The target is the KH-like domain of the GTPase Der from Francisella tularensis subsp. mediasiatica.

Target sequence: KKITTADATCLMQLAVEAHSLPMVGKFRIKLKYAHVGGHNPPVIVIHGNQVSRLPNSYKRYLENFFREALDFRGTPIVFEFKQSE

Starting nanobody, numbered sequentially along the chain: EVQLVESGGGVVQPGGSLRLSCAASGFALEDHHMYWYRQAAGIERELIASILQSGITYYVKSVKGRFTISRDNSENTMYLQMNSLRAEDTGLYYCAKAGPNHPWPPGSVGKAMGYWGQGTLVTVSS

In silico complex, binder last:
């Protein structure tokens, strides 16, 4: 199964709508877009501001959201979170 | 010209089923993410289901397991099969797509920067 960049960004936005980004002190964490960064295994790259401050629980939430939507349970997917300039 | 026309709404008893259709024109339905929203009286439109360009489907918790989104690309039509209907499902149901310059779901932050149909009314009452 092949996920497109358009699908990845849409899934990210759907996930954030379903479970809002947490407040982390004074920091405004924003997720901007997602894309596919590789295959075998699939790599989902999520870009945003202050992403290094995302709680691990929220990162796991995003990963599980993608895995459920893509029906990749038991199949490795690599997730990367990158700071936007 | 992009147009979306919903149909299949009606009055149904709790526990019943309905199948909604969204006939699309002016674009190929398979090339776009498509969405179903509903709006109860006095409440904002809420996203309930989507089918992504690739065919990946998403459902909100309140309808997951009861509603099924699908599409027939040869008829350029999207469907929403609604089973086990409840009074809380009553509302005006819309299909939608995002506009050309907005990659996010319509009605999220962009406030209707997409294309919408006129809606089809679903009433679940005894």
């Amino acid at each position: 199964k092949k996920i497109t960049t358009a699908d990845a960004t849409c899934l990210m936005q759907l996930a954030v709508e379903a479970h809002s980004l947490p407040m982390v002190g004074k920091f405004r964490i924003k997720l901007k877009y997602a894309h596919v960064g590789g295959h075998n295994p699939p790599v989902i790259v999520i870009h945003g501001n202050q992403v290094s401050r995302l709680p691990n629980s929220y990162k796991r939430y995003l990963e599980n959201f993608f895995r459920e939507a893509l029906d990749f349970r038991g199949t490795p997917i690599v997730f990367e979170f990158k700071q936007s300039e | 010209e992009v147009q979306l026309v919903e149909s299949g709404g009606g009055v149904v008893q709790p526990g019943g089923s309905l199948r909604l259709s969204c006939a699309a024109s002016g674009f190929a339905l398979e090339d776009h993410h498509m969405y179903w929203y509903r709006q109860a009286a006095g409440i904002e439109r809420e996203l309930i289901a989507s089918i992504l360009q690739s065919g990946i489907t998403y459902y909100v918790k309140s309808v997951k397991g009861r509603f099924t989104i699908s599409r027939d690309n040869s008829e350029n039509t999207m469907y929403l099969q609604m089973n086990s209907l409840r009074a809380e499902d009553t509302g005006l149901y819309y299909c939608a797509k995002a506009g050309p310059n907005h990659p996010w779901p319509p009605g999220s932050v962009g406030k209707a920067m997409g294309y919408w149909g006129q809606g089809t009314l679903v009433t679940v009452s005894s």

All structures and binding effects described here are computed predictions rather than laboratory measurements.

## Step 1: W104F

Relative to the starting nanobody, our first working design, W104F is predicted to bind about the same. Trp104, in the binder's CDR3 loop, rests against target Gln13, and phenylalanine keeps that contact. The smaller ring appears sufficient but offers no advantage, so tryptophan stays.

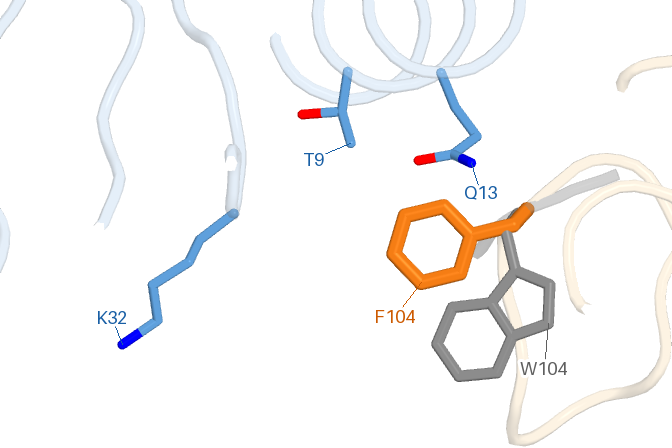
W104F near target Thr9, Gln13 and Lys32, with the old side chain in gray, the new one in orange and target residues in blue. Each close-up shows one of several predicted models, with close polar atoms joined by dashes; some don't hold up in repeat predictions, and the text doesn't count them.

## Step 2: H33V

Predicted affinity after H33V stands roughly level with that of the working design. In CDR1, His33 lies against target Ala6 and Cys10 and hydrogen-bonds to the Ala6 backbone. Valine keeps only the Cys10 contact, and the salt bridge from binder Lys64 to target Glu68 also disappears. New hydrogen bonds from binder Gln53 to target Thr4 and Asp7 may compensate. His33 is kept.

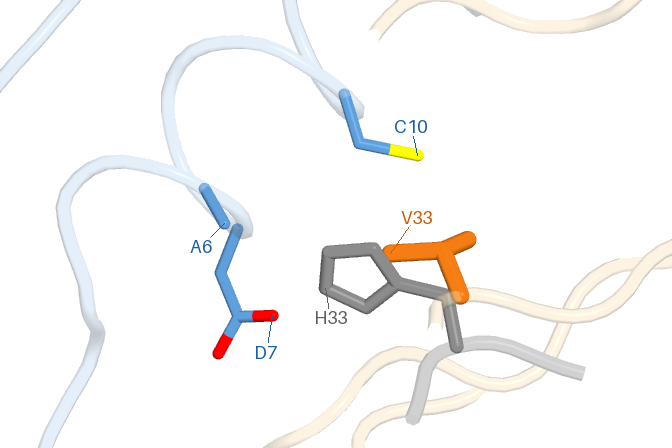
H33V beside target Ala6, Asp7 and Cys10.

## Step 3: I56V

With I56V, modelled affinity is essentially retained. Ile56 in CDR2 only grazes target Asp7, Ala69 and Leu70, while the shorter valine settles against Leu70. Either branched, nonpolar side chain seems to suit this spot, and the working design is unchanged.

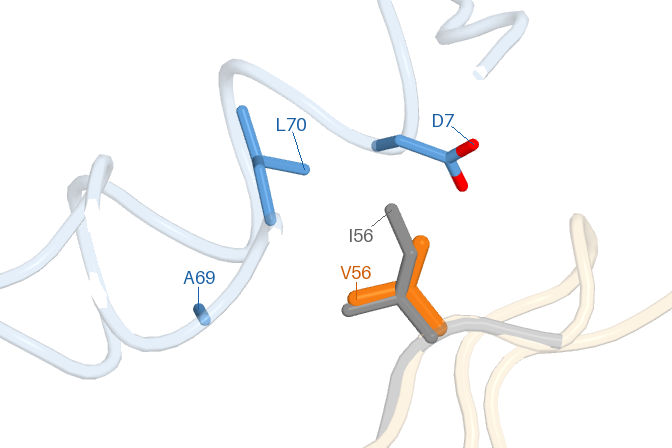
I56V with target Asp7, Ala69 and Leu70.

## Step 4: W104L

What W104L does to predicted binding is leave it much as it is. Leucine leans on target Gln13 as tryptophan does, which suggests that this contact needs some bulk but no aromatic ring. The replacement is not carried forward.

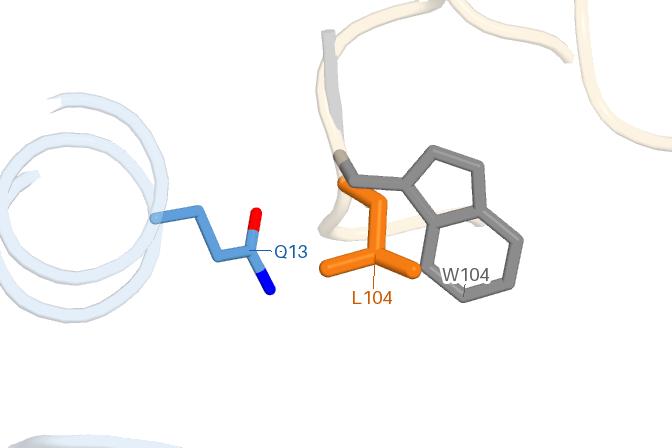
W104L next to target Gln13.

## Step 5: S54Y

S54Y modifies CDR2, and the binder's computed affinity falls sharply. Ser54 forms a hydrogen bond with target Asp7, whereas the tyrosine variant cannot be placed reliably on the target, so its contacts are unknown. A plausible reading is that the site accommodates a hydroxyl on a short side chain but has no room for a large ring. Serine stays.

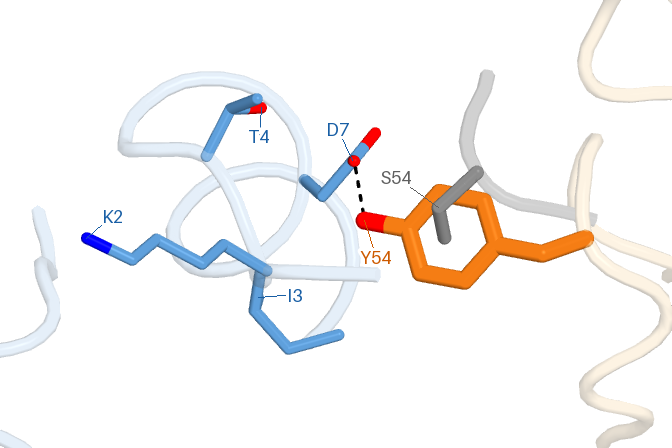
S54Y with target Lys2, Ile3, Thr4 and Asp7.

## Step 6: P105E

Compared with the working design, P105E is expected to bind better. Pro105 in CDR3 sits against target Gln13 and Leu14, while glutamate gives up both contacts and merely brushes target Glu17.

The new contacts come from its neighbors: the backbones of binder Gly107 and Ser108 hydrogen-bond to target Glu17, and binder Val109 moves against that same residue. Proline restricts backbone shape, so its removal may let the loop find a better fit. P105E enters the working design.

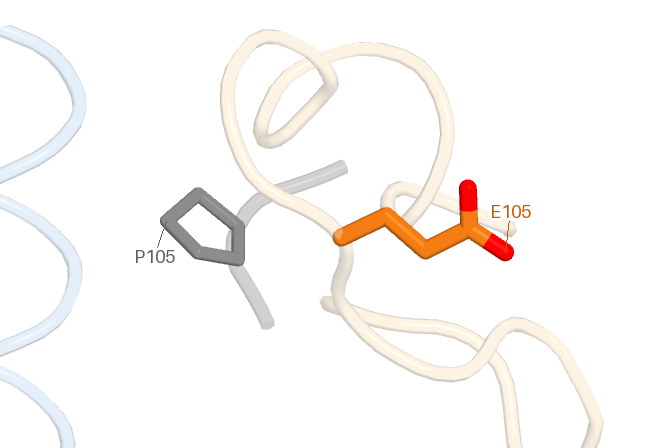
P105E, with the previous binder overlaid on the new pose and no target residue near enough to draw.

## Step 7: W104Y

After W104Y, predicted affinity is about level with that of the new working design. In the rearranged loop, Trp104 touches target Gln13 and Val16 and hydrogen-bonds to Glu17. Tyrosine instead lies among target Thr9, Met12, Gln13, Leu31, Lys32 and Tyr33, with a hydrogen bond to the Lys32 backbone. Wider contact need not mean tighter predicted binding, and Trp104 remains.

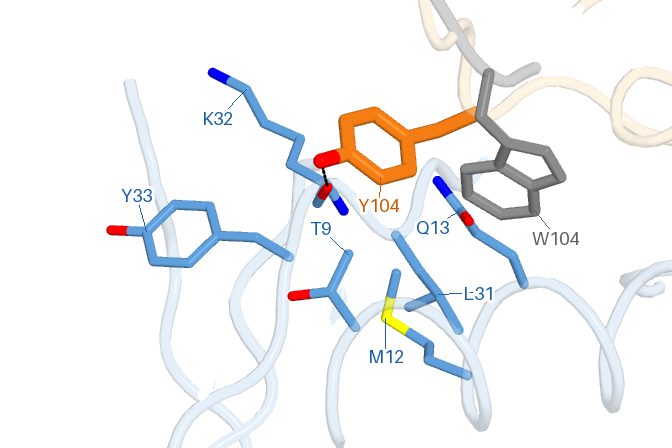
W104Y among target Thr9, Met12, Gln13, Leu31, Lys32 and Tyr33, with the previous binder overlaid on the new pose.

## Step 8: Q53N+V109H

With Q53N+V109H, modelled affinity is diminished. At position 53 in CDR2, both glutamine and asparagine only skim the target around Asp7. In CDR3, histidine preserves valine's contact with target Glu17 and adds a hydrogen bond to it, but binder Trp104 loses its hold on target Gln13 and Val16.

That disturbance may outweigh the new bond, although the loss cannot be assigned to either replacement alone. Neither is kept.

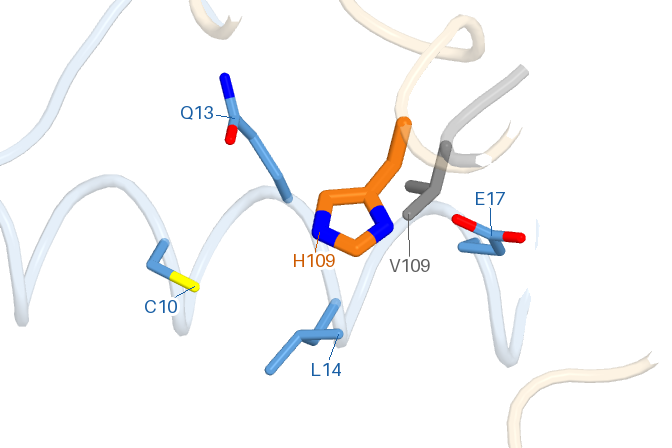
V109H with target Cys10, Gln13, Leu14 and Glu17.

## Step 9: W104N

The predicted effect of W104N is to weaken binding slightly. Small, polar asparagine gives up tryptophan's contacts with target Val16 and Glu17 and hardly reaches Gln13, Leu31 and Lys32. Binder Glu105 gains a salt bridge to target Lys30, apparently too little to make up for the missing ring. Tryptophan is retained.

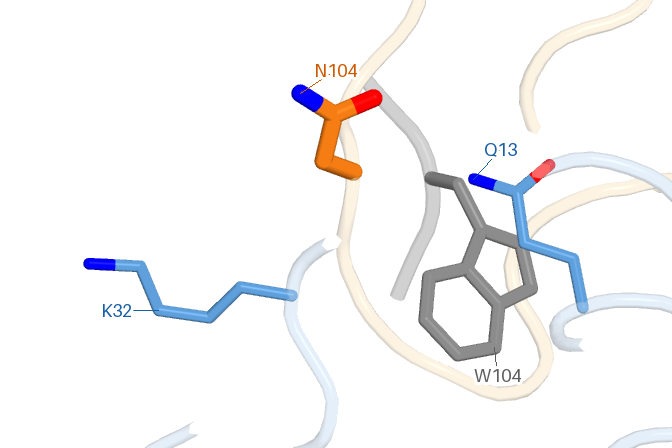
W104N near target Gln13 and Lys32, with the previous binder overlaid on the new pose.

## Step 10: W104T

W104T alters the same position, and computed affinity falls. Like asparagine, threonine makes only glancing contact with target Gln13, Leu31 and Lys32, and binder Gly107, Ser108 and Val109 lose contacts with target Glu17.

Since phenylalanine, leucine and tyrosine are tolerated in earlier steps, position 104 seems to need a sizeable side chain with a broad nonpolar surface. The working design keeps Trp104.

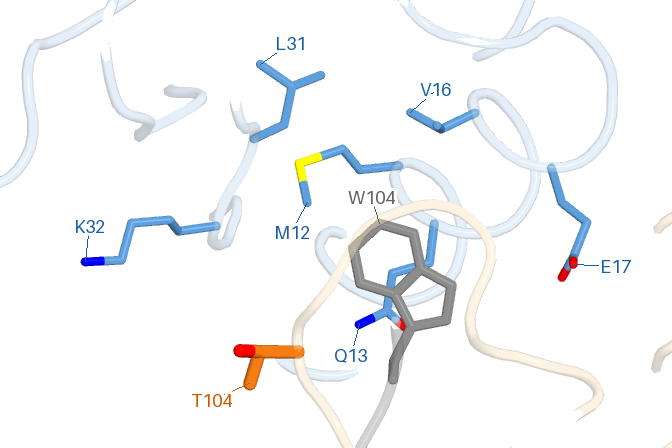
W104T with target Met12, Gln13, Val16, Glu17, Leu31 and Lys32.

## Step 11: P106G

Relative to the working design, P106G is predicted to bind better. Pro106 in CDR3 touches target Val16, whereas glycine makes no lasting contact. Nearby, however, binder Trp104 now reaches target Met12, and binder Val109 reaches target Gln13. Glycine's flexibility may help these side chains seat themselves.

The backbone hydrogen bonds from binder Gly107 and Ser108 to target Glu17 disappear, so they seem dispensable. P106G joins P105E in the working design.

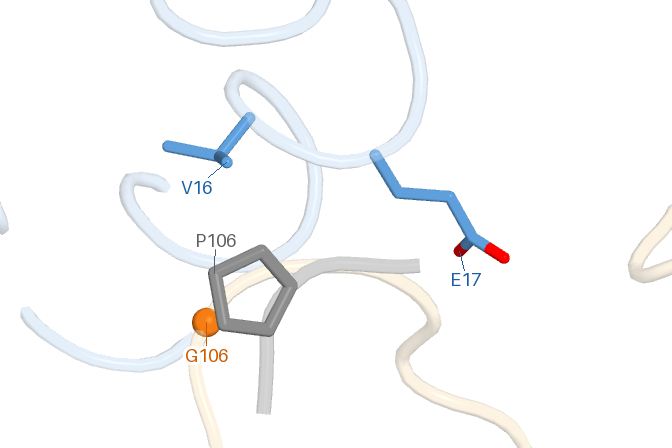
P106G beside target Val16 and Glu17.

## Step 12: S108K

Expected affinity after S108K stands about even with that of the working design. Ser108 in CDR3 scarcely meets target Glu17. Lysine lies against it but forms no salt bridge despite the opposite charges, which may be why it adds little. Serine stays.

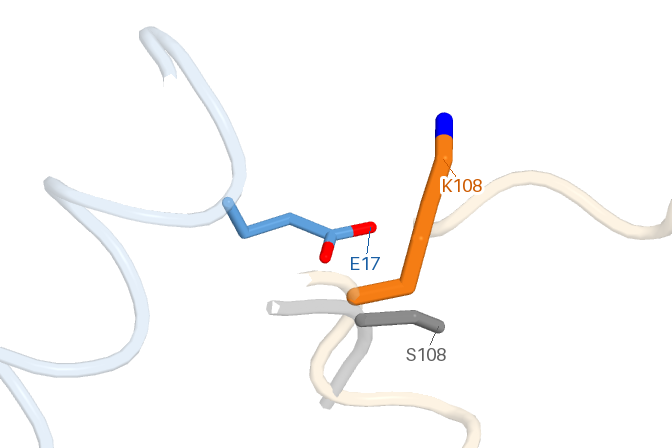
S108K next to target Glu17.

## Step 13: P103K

With P103K, the working design's predicted affinity is largely preserved. Neither proline nor lysine at this CDR3 position holds a steady contact with the target, consistent with a tolerant site. The replacement is not adopted at this step.

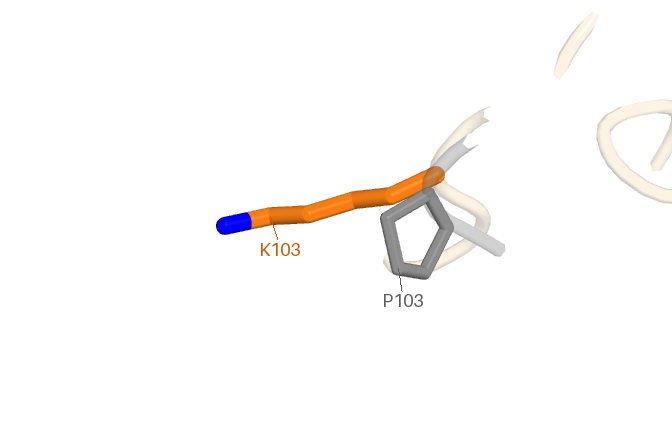
P103K, with no target residue near enough to draw.

## Step 14: L29I+A98K

What L29I+A98K does to modelled binding is leave it about unchanged. Position 29 in CDR1 makes no sustained target contact with either side chain. In CDR3, Lys98 extends far enough to hydrogen-bond to target Gln13, where alanine has no steady contact, and binder Glu105 forms a salt bridge with target Lys30. Such polar contacts may only repay the cost of displacing water. The pair is set aside.

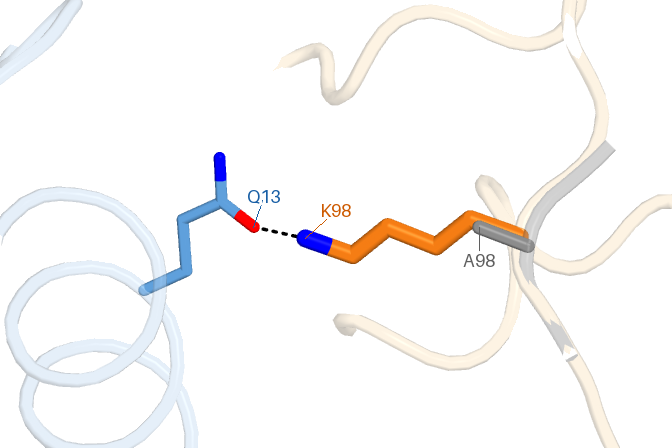
A98K near target Gln13.

## Step 15: P103K+V109L

P103K+V109L modifies CDR3 in two places, and predicted affinity rises. Lys103 again has no stable target contact. Leu109 keeps valine's contacts with target Gln13 and Glu17, including the hydrogen bond from its own backbone to Glu17, but loses the contact with target Leu14.

Because P103K alone is neutral in the same working design, V109L is the likely source of the gain, perhaps in concert with the lysine. The contacts themselves do not explain the improvement. Both replacements are carried forward.

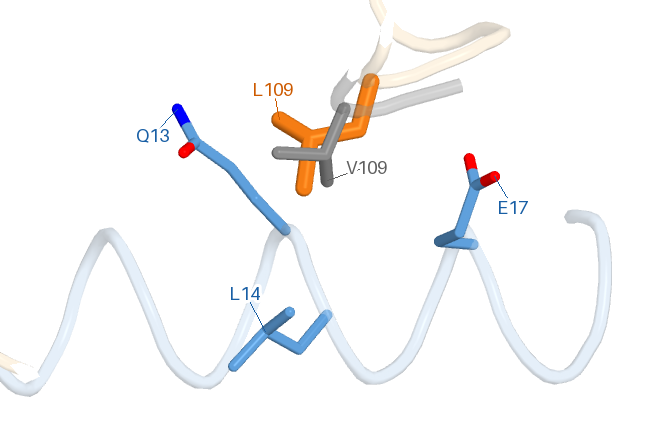
V109L with target Gln13, Leu14 and Glu17.

## The resulting design

The best design of the series carries P103K+P105E+P106G+V109L and is predicted to bind far better than the starting nanobody.

Final sequence: EVQLVESGGGVVQPGGSLRLSCAASGFALEDHHMYWYRQAAGIERELIASILQSGITYYVKSVKGRFTISRDNSENTMYLQMNSLRAEDTGLYYCAKAGPNHKWEGGSLGKAMGYWGQGTLVTVSS

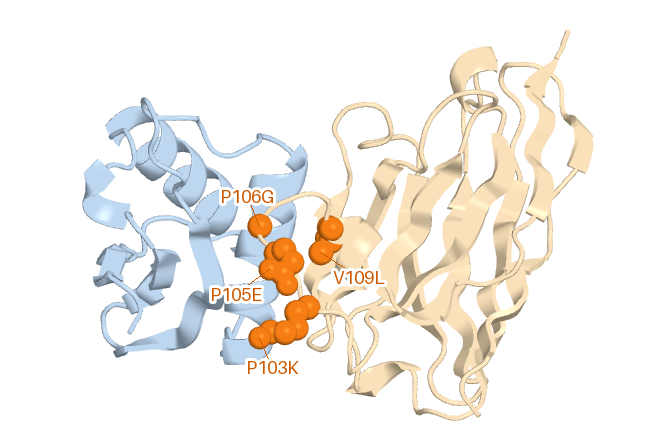
The whole final complex, with the target in pale blue, the binder in pale orange and side chains that differ from the start as orange spheres.

## What this target wants from a binder

In the confidently modelled final complex, the nanobody mainly grips the target's helices. Binder His33 and Tyr35 meet target Cys10, binder Leu52 covers target Asp7, Cys10 and Leu11, and binder Tyr58 rests on target Leu14 and Phe65. Framework Lys64 pairs with target Glu68. Of these binder positions only 33 is varied, and it tolerates valine.

The predictions favor keeping a small hydrogen-bonding residue at binder position 54, facing target Asp7. They favor a large aromatic or aliphatic side chain at 104, where tryptophan ends up against target Met12, Gln13, Val16 and Leu31. At 109, they favor leucine against target Gln13 and Glu17, at least alongside binder Lys103. Glutamate at 105 and glycine at 106 are preferred to proline, probably because they free the loop.

The changes to avoid are tyrosine at 54, small polar residues at 104 and the Q53N+V109H pair. Extra hydrogen bonds and salt bridges do not reliably improve predicted affinity, and how CDR3 seats its nonpolar side chains appears to matter more.